Designing a minibinder against a molybdopterin synthase sulfur carrier

The target is the sulfur carrier subunit of molybdopterin synthase from Pseudomonadota. Its site is a patch of strands and loops beside a short helix, mixing hydrophobic and charged side chains. None of these binders has been made or assayed; all structures and binding effects are computed.

Target sequence: MLTVILPESLATLYTSGEKKLTVEGKTLRNVVKNLNDRFPGLDKALNEEAISVAIDGEIYQDAFLEKLDNVQEICFLPRIGGGYI

Starting binder, 76 residues: MARLVRNRDALLVKRRQYTRDIRALRRDGGRGSLALAGILASDLPTMIHVRRLNVAKIARRLREAAATGRPPDDDN

The predicted pose of the binder on its target:
């Protein structure tokens, strides 16, 4: 079981304001699928390029390639670093 | 290790940007501006939290490098 923290706007739109969630998943793809099963629409929203993924404090360019072994927390953040749109 | 340092610095830049934007939106005072300021303010603690974890990882890897006499490396 992992803790997931959502951006405020996505919590408002998809989870009735619940920012902090508990979810299962061995990969980020599994986590996002399980979140979408509970809250339809999150899959597409969390895959937008305006979202950064922090895995236990580290932000990856392509987080879907990372293993979640011994991971405590996944934070979905408004885009961090790189260029603006 | 380079990614952690880039993340550390980028998170601080974003936090500072959010702080400036919140201040400007609240000074504007329109209903839409105040709503957006609330959204940014709600996300700011998460950014601070993530950066705290990031800095802790950097510190841990530097301690491990000092103990082994080798350059810092990514966690395996």
């Amino acid at each position: 079981m992992l803790t997931v923290i959502l951006p405020e706007s996505l919590a408002t739109l998809y989870t009735s304001g619940e920012k902090k969630l508990t979810v299962e998943g061995k990969t980020l793809r599994n986590v996002v699928k399980n979140l979408n099963d509970r809250f339809p629409g999150l899959d597409k929203a969390l895959n937008e390029e305006a979202i950064s993924v922090a895995i236990d404090g580290e932000i990856y360019q392509d987080a879907f390639l990372e293993k979640l072994d011994n991971v405590q927390e996944i934070c979905f953040l408004p885009r961090i670093g790189g260029g603006y749109i | 290790m380079a990614r952690l340092v880039r993340n550390r610095d980028a998170l601080l830049v974003k936090r500072r940007q959010y702080t400036r934007d919140i201040r400007a939106l609240r000074r504007d005072g329109g209903r839409g501006s105040l709503a957006l300021a609330g959204i940014l303010a709600s996300d700011l603690p998460t950014m601070i939290h993530v950066r705290r974890l990031n800095v802790a990882k950097i510190a841990r890897r530097l301690r491990e490098a000092a103990a082994t006499g080798r350059p810092p490396d990514d966690d395996n």

The starting binder is the current lead until a variant surpasses it. Swaps always refer to binder residues.

1. Problem: In helix 1, L4 rests against target E58 and Y18 against target P78. Is binding predicted to be better with L4E and Y18H? Solution: No, far worse, and no reliable pose emerges. A glutamate may repel target E58, while histidine offers the proline a smaller ring; either could be responsible.

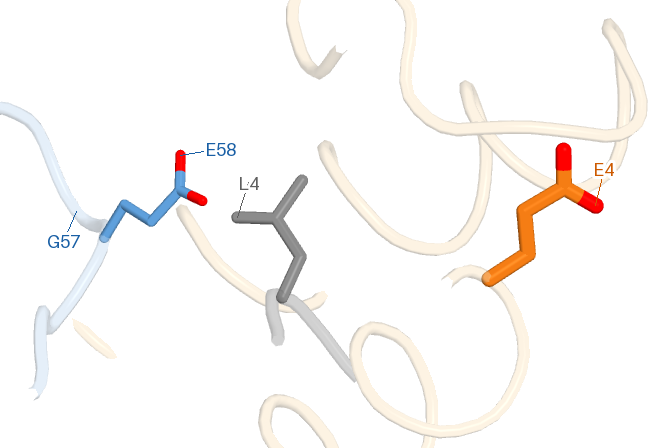
L4E laid onto the earlier pose near target G57 and E58, with the old side chain gray, the new one orange and target residues blue. These views use one predicted model apiece and draw its polar contacts as dashes; only those that persist from model to model count as bonds in the text.

2. Problem: In helix 1, A10 grazes target I80 and G81, while L11 nestles against target I59 and I80. Assess whether A10N with L11D damages predicted binding. Solution: It does, severely, leaving the pose uncertain. Burying aspartate between isoleucines is probably costly, though A10N may contribute.

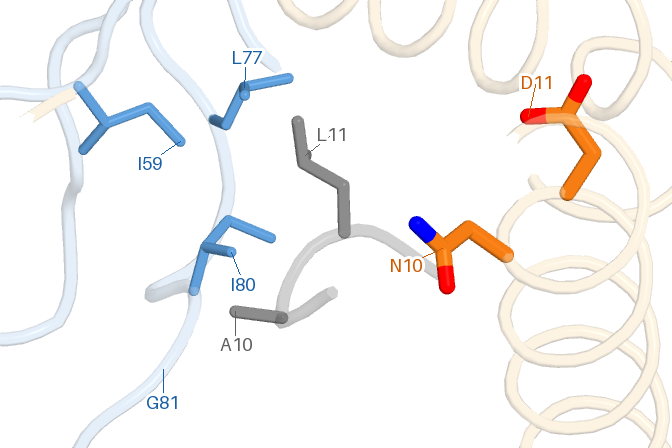
L11D and A10N laid onto the earlier pose near target I59, L77, I80 and G81.

3. Problem: K14 hydrogen-bonds to the target's R79 backbone and touches its I80; H49, in helix 2, hydrogen-bonds to target E73. Do K14R and H49L do anything to predicted binding? Solution: Yes, they weaken it greatly, with no dependable pose. Leucine's side chain cannot hydrogen-bond, and the bulkier arginine may fit poorly.

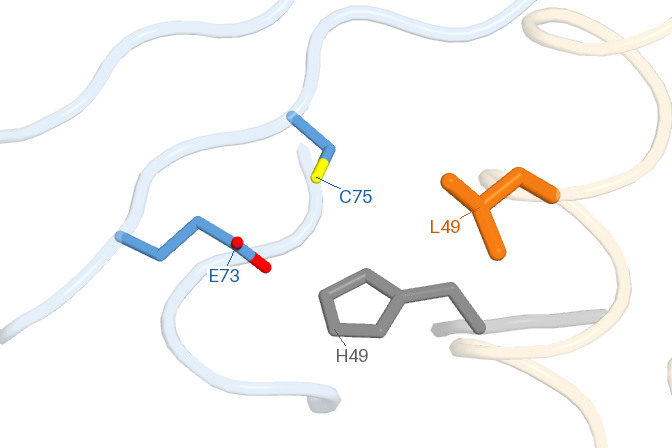
H49L laid onto the earlier pose near target E73 and C75.

4. Problem: Neither R15 in helix 1 nor R51 in helix 2 steadily touches the target. Are R15M and R51Y predicted to be deleterious? Solution: No, they are advantageous, and this variant becomes the current lead. The new residues make no steady contact either. Binder K57 gains a salt bridge to target D56, but the contacts do not explain how these swaps help.

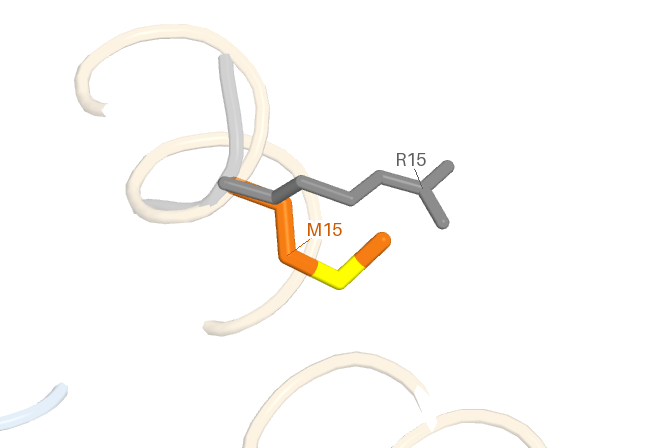
R15M, with no target residue close enough to draw.

5. Problem: R3 forms a salt bridge with target E58 and leans on target Y60; P45 has no lasting contact. Is predicted binding better after R3K and P45D, or not? Solution: Better, yes, so both join R15M and R51Y in the current lead. K3 keeps the bridge but leaves Y60, and D45 stays clear of the target. Removing proline may steady helix 2, although neither swap is tested alone.

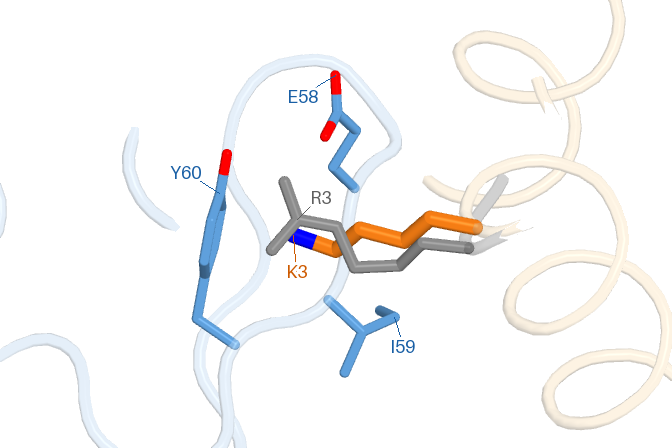
R3K beside target E58, I59 and Y60.

6. Problem: K3 pairs with target E58, and N7 lies against target I59, hydrogen-bonding to its backbone. Does the binder bind better in the model with K3R and N7Q? Solution: No, much worse. The pose shifts, both positions disengage, and binder L11 leaves the target's isoleucines. Arginine served at position 3 earlier, so the combination may be the trouble.

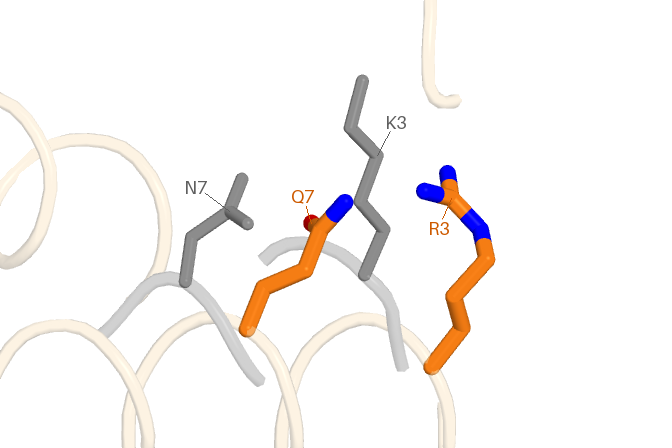
N7Q and K3R with the old binder laid onto the new pose, and no target residue near enough to draw.

7. Problem: L11 sits on target I59 and I80; K57, in helix 2, forms salt bridges with target D56 and E58 and bonds to the D56 backbone. Assess whether L11A with K57R damages predicted binding. Solution: It does; binding suffers badly. The binder shifts, A11 loses touch, and R57 only brushes the acids. Alanine is probably too short, and keeping the charge at 57 does not preserve the bridges here.

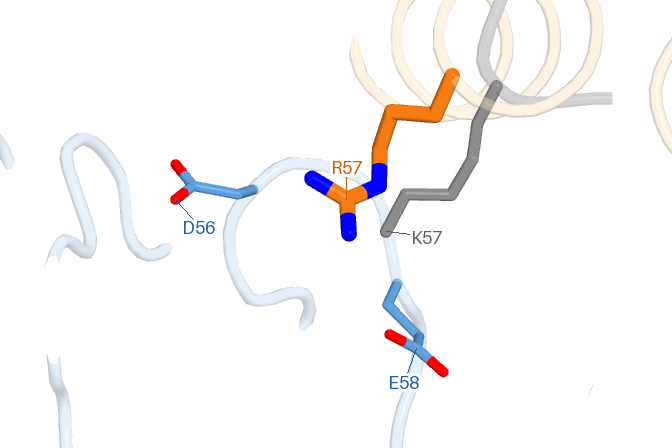
K57R near target D56 and E58.

8. Problem: L4 touches target E58, while nearby R6 has no steady partner. Do L4T and R6I change predicted binding at all? Solution: Yes, they weaken it sharply, and no convincing pose remains. Both residues branch near the backbone, which may strain helix 1, and threonine has less reach than leucine.

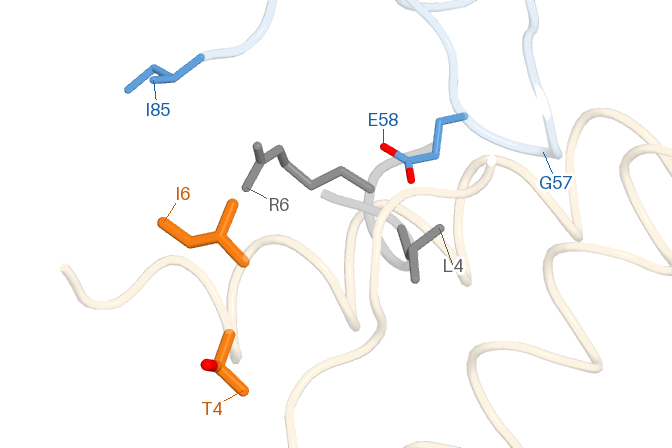
L4T and R6I laid onto the earlier pose near target G57, E58 and I85.

9. Problem: R6 stands free of the target, and K57 holds target D56 and E58. Is R6I with K57A deleterious in the model? Solution: Yes, strongly. I6 settles on target I59 and I80, while binder L4 and N7 lose their contacts. Alanine cannot form salt bridges, and I6 may pull helix 1 out of register.

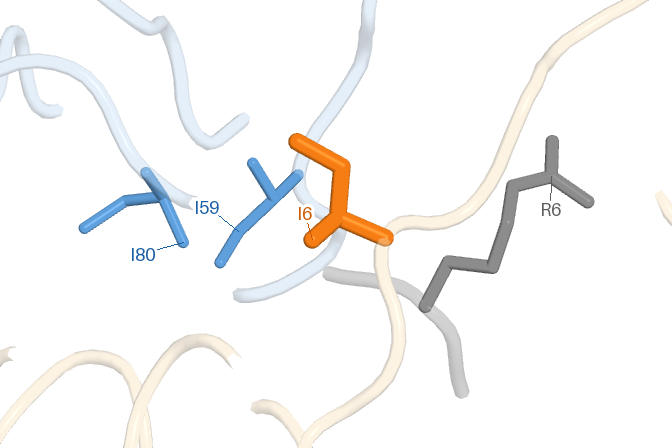
R6I near target I59 and I80, with the old binder laid onto the new pose.

10. Problem: N7 bonds to the target's I59 backbone; G38, in helix 2, makes no steady contact. Is predicted binding better after N7Q and G38Y, or not? Solution: Not better; about unchanged, so the current lead stays. Q7 keeps the bond and Y38 reaches target E8, perhaps offsetting the loss of binder K3's salt bridge. Glutamine at 7 can therefore be tolerated.

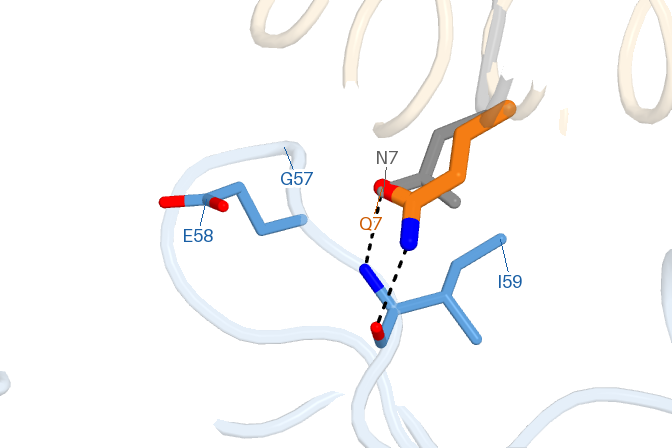
N7Q beside target G57, E58 and I59.

11. Problem: N7 and K14 bond to the target's backbone at I59 and R79, respectively. Is binding predicted to improve with N7F and K14S? Solution: No, it is about the same, and neither is kept. F7 spreads across target A54, G57, E58, I59 and I80, while S14 bonds to the backbone of target G81. Added packing may compensate for the original hydrogen bonds.

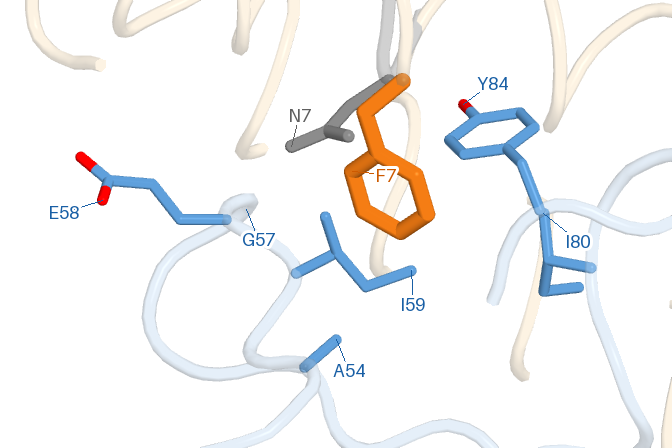
N7F among target A54, G57, E58, I59, I80 and Y84.

12. Problem: L4 meets target E58, and Y18 covers target P78. Assess whether L4Q with Y18W damages predicted binding. Solution: It does; binding suffers. Q4 adds a bond to the target's I59 backbone and W18 stays on P78, but binder K3 loses its bridge and binder M47 leaves target I80. The new bond seemingly fails to repay the rearrangement.

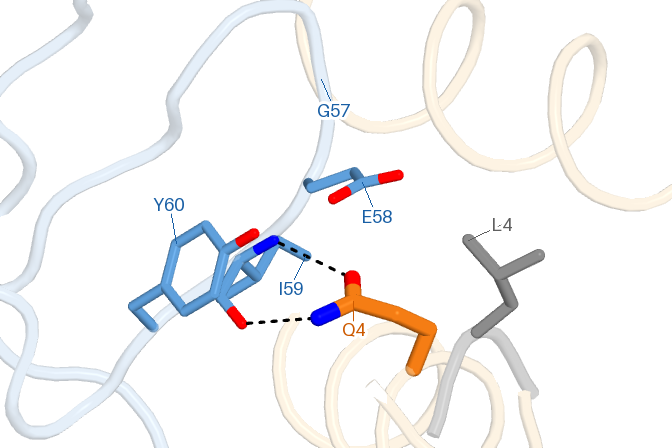
L4Q beside target G57, E58, I59 and Y60.

13. Problem: In helix 2, S42 hydrogen-bonds to target E8 and K19; D43 bonds to the E8 backbone and forms a salt bridge with K19. Do S42R and D43Q affect predicted binding? Solution: Yes, they weaken it greatly. R42 pairs with target E8, but Q43 is nearly detached. A small polar residue beside an acid probably suits this corner better.

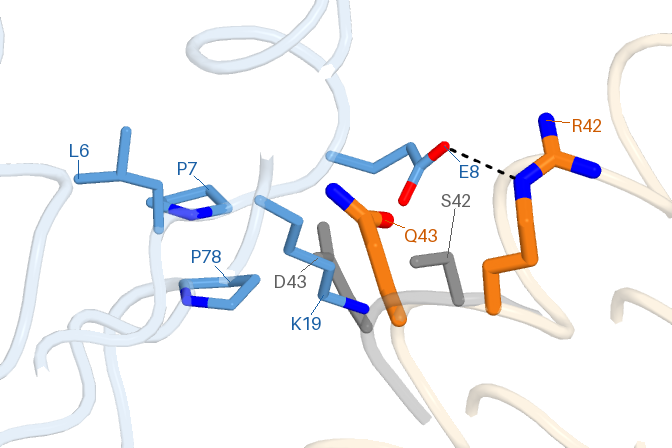
D43Q and S42R near target P7, E8, K19 and P78.

14. Problem: N7 bonds to the target's I59 backbone, and S42 to target E8 and K19. Are N7M and S42W predicted to be deleterious? Solution: Yes, highly. M7 touches I59 without the bond. W42 contacts target P7, E8, A11, G17 and K19, yet binder D43 loses its salt bridge, suggesting that bulk at 42 displaces a useful neighbor.

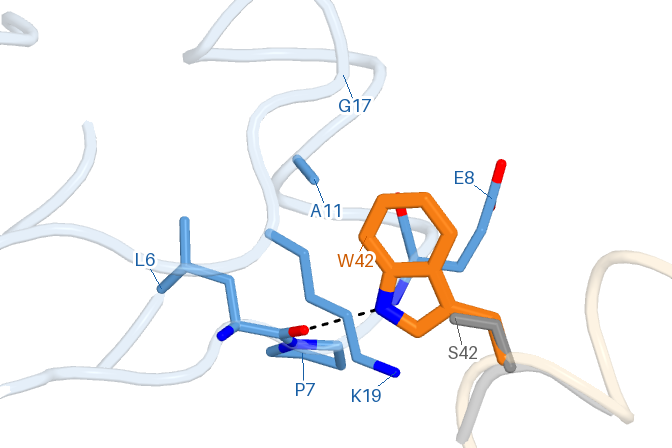
S42W among target L6, P7, E8, A11, G17 and K19.

15. Problem: K3 pairs with target E58, and N7 bonds to the target's I59 backbone. Is predicted binding better after K3E and N7M, or not? Solution: It is far worse. E3 disengages, M7 only packs on I59, and binder K57 loses its bridge to target D56. Charge repulsion is plausible, but methionine may share the blame.

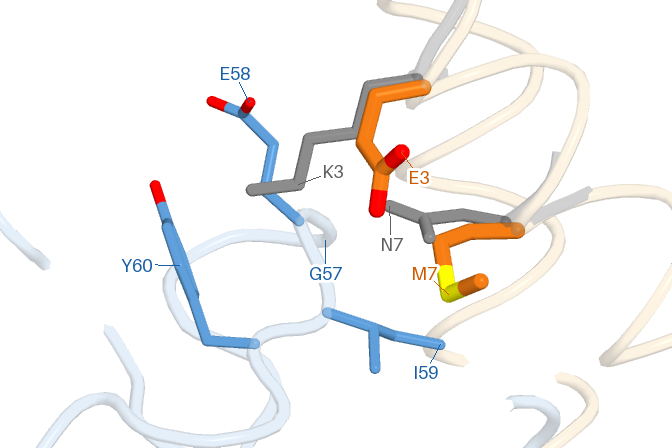
N7M and K3E near target G57, E58, I59 and Y60.

16. Problem: In helix 2, T46 rests on target C75 and L77, and M47 on target P78 and I80. Does the model favor binding with T46Q and M47H? Solution: No, it is much worse. Q46 gains hydrogen bonds to target K19 and the F76 backbone, but H47 and binder L11 both lose target I80. Polar groups may be poor cover for this hydrophobic patch.

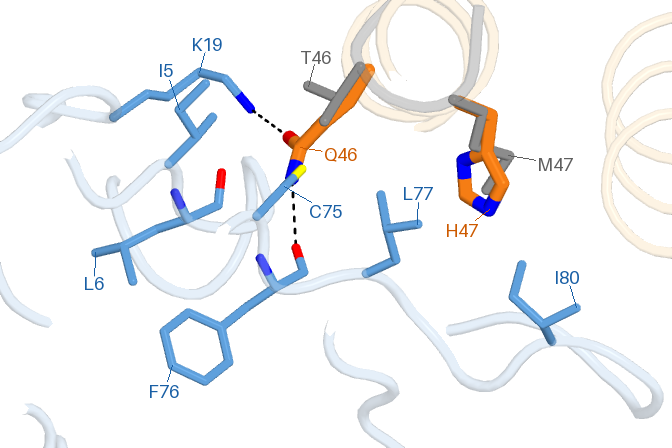
T46Q and M47H near target K19, C75, F76, L77 and I80.

17. Problem: A10 skims target I80 and G81; I39, in helix 2, touches target E8. Assess whether A10S with I39F damages predicted binding. Solution: It doesn't; binding is stable, and the current lead remains. S10 stays marginal, while F39 extends to target S9 and T12. These edge positions seem to allow some latitude.

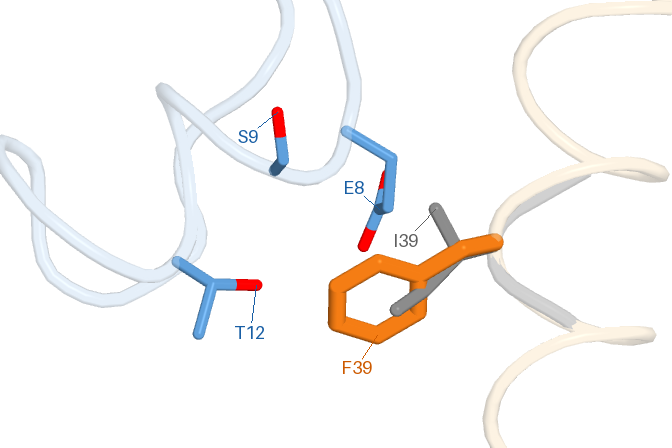
I39F beside target E8, S9 and T12.

The best design is variant 5, carrying R3K, R15M, P45D and R51Y. It is predicted to bind far better than the start, with a confidently modelled interface.

Final sequence: MAKLVRNRDALLVKMRQYTRDIRALRRDGGRGSLALAGILASDLDTMIHVYRLNVAKIARRLREAAATGRPPDDDN

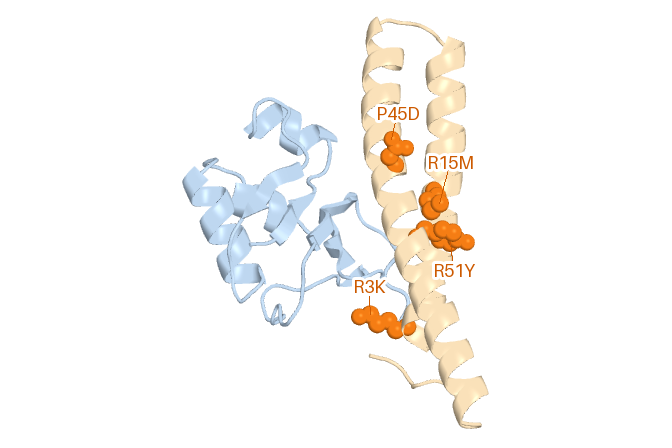
The final complex, with the target pale blue, the binder pale orange and side chains changed from the start as orange spheres.

What does this target want? Since every swap comes paired, individual preferences are inferences. The predictions favor hydrophobic cover from binder L11, M47 and V50, with T46 and Y18, over the target's I59 and C75 to I80 surface. They favor lysines at binder positions 3 and 57 facing target D56 and E58, with L4 alongside; a small S42 and acidic D43 at target E8 and K19; and H49 bonding to target E73. Binder position 7 accepts an amide that bonds to the backbone or, in one variant, a broadly packing aromatic ring.

The predictions disfavor acids at binder positions 3, 4 and 11, shrinking L11, replacing K57, bulk at 42, and polar swaps at 46 and 47. Extra contacts alone promise little: both predicted gains leave the interface largely intact and mostly change residues outside it.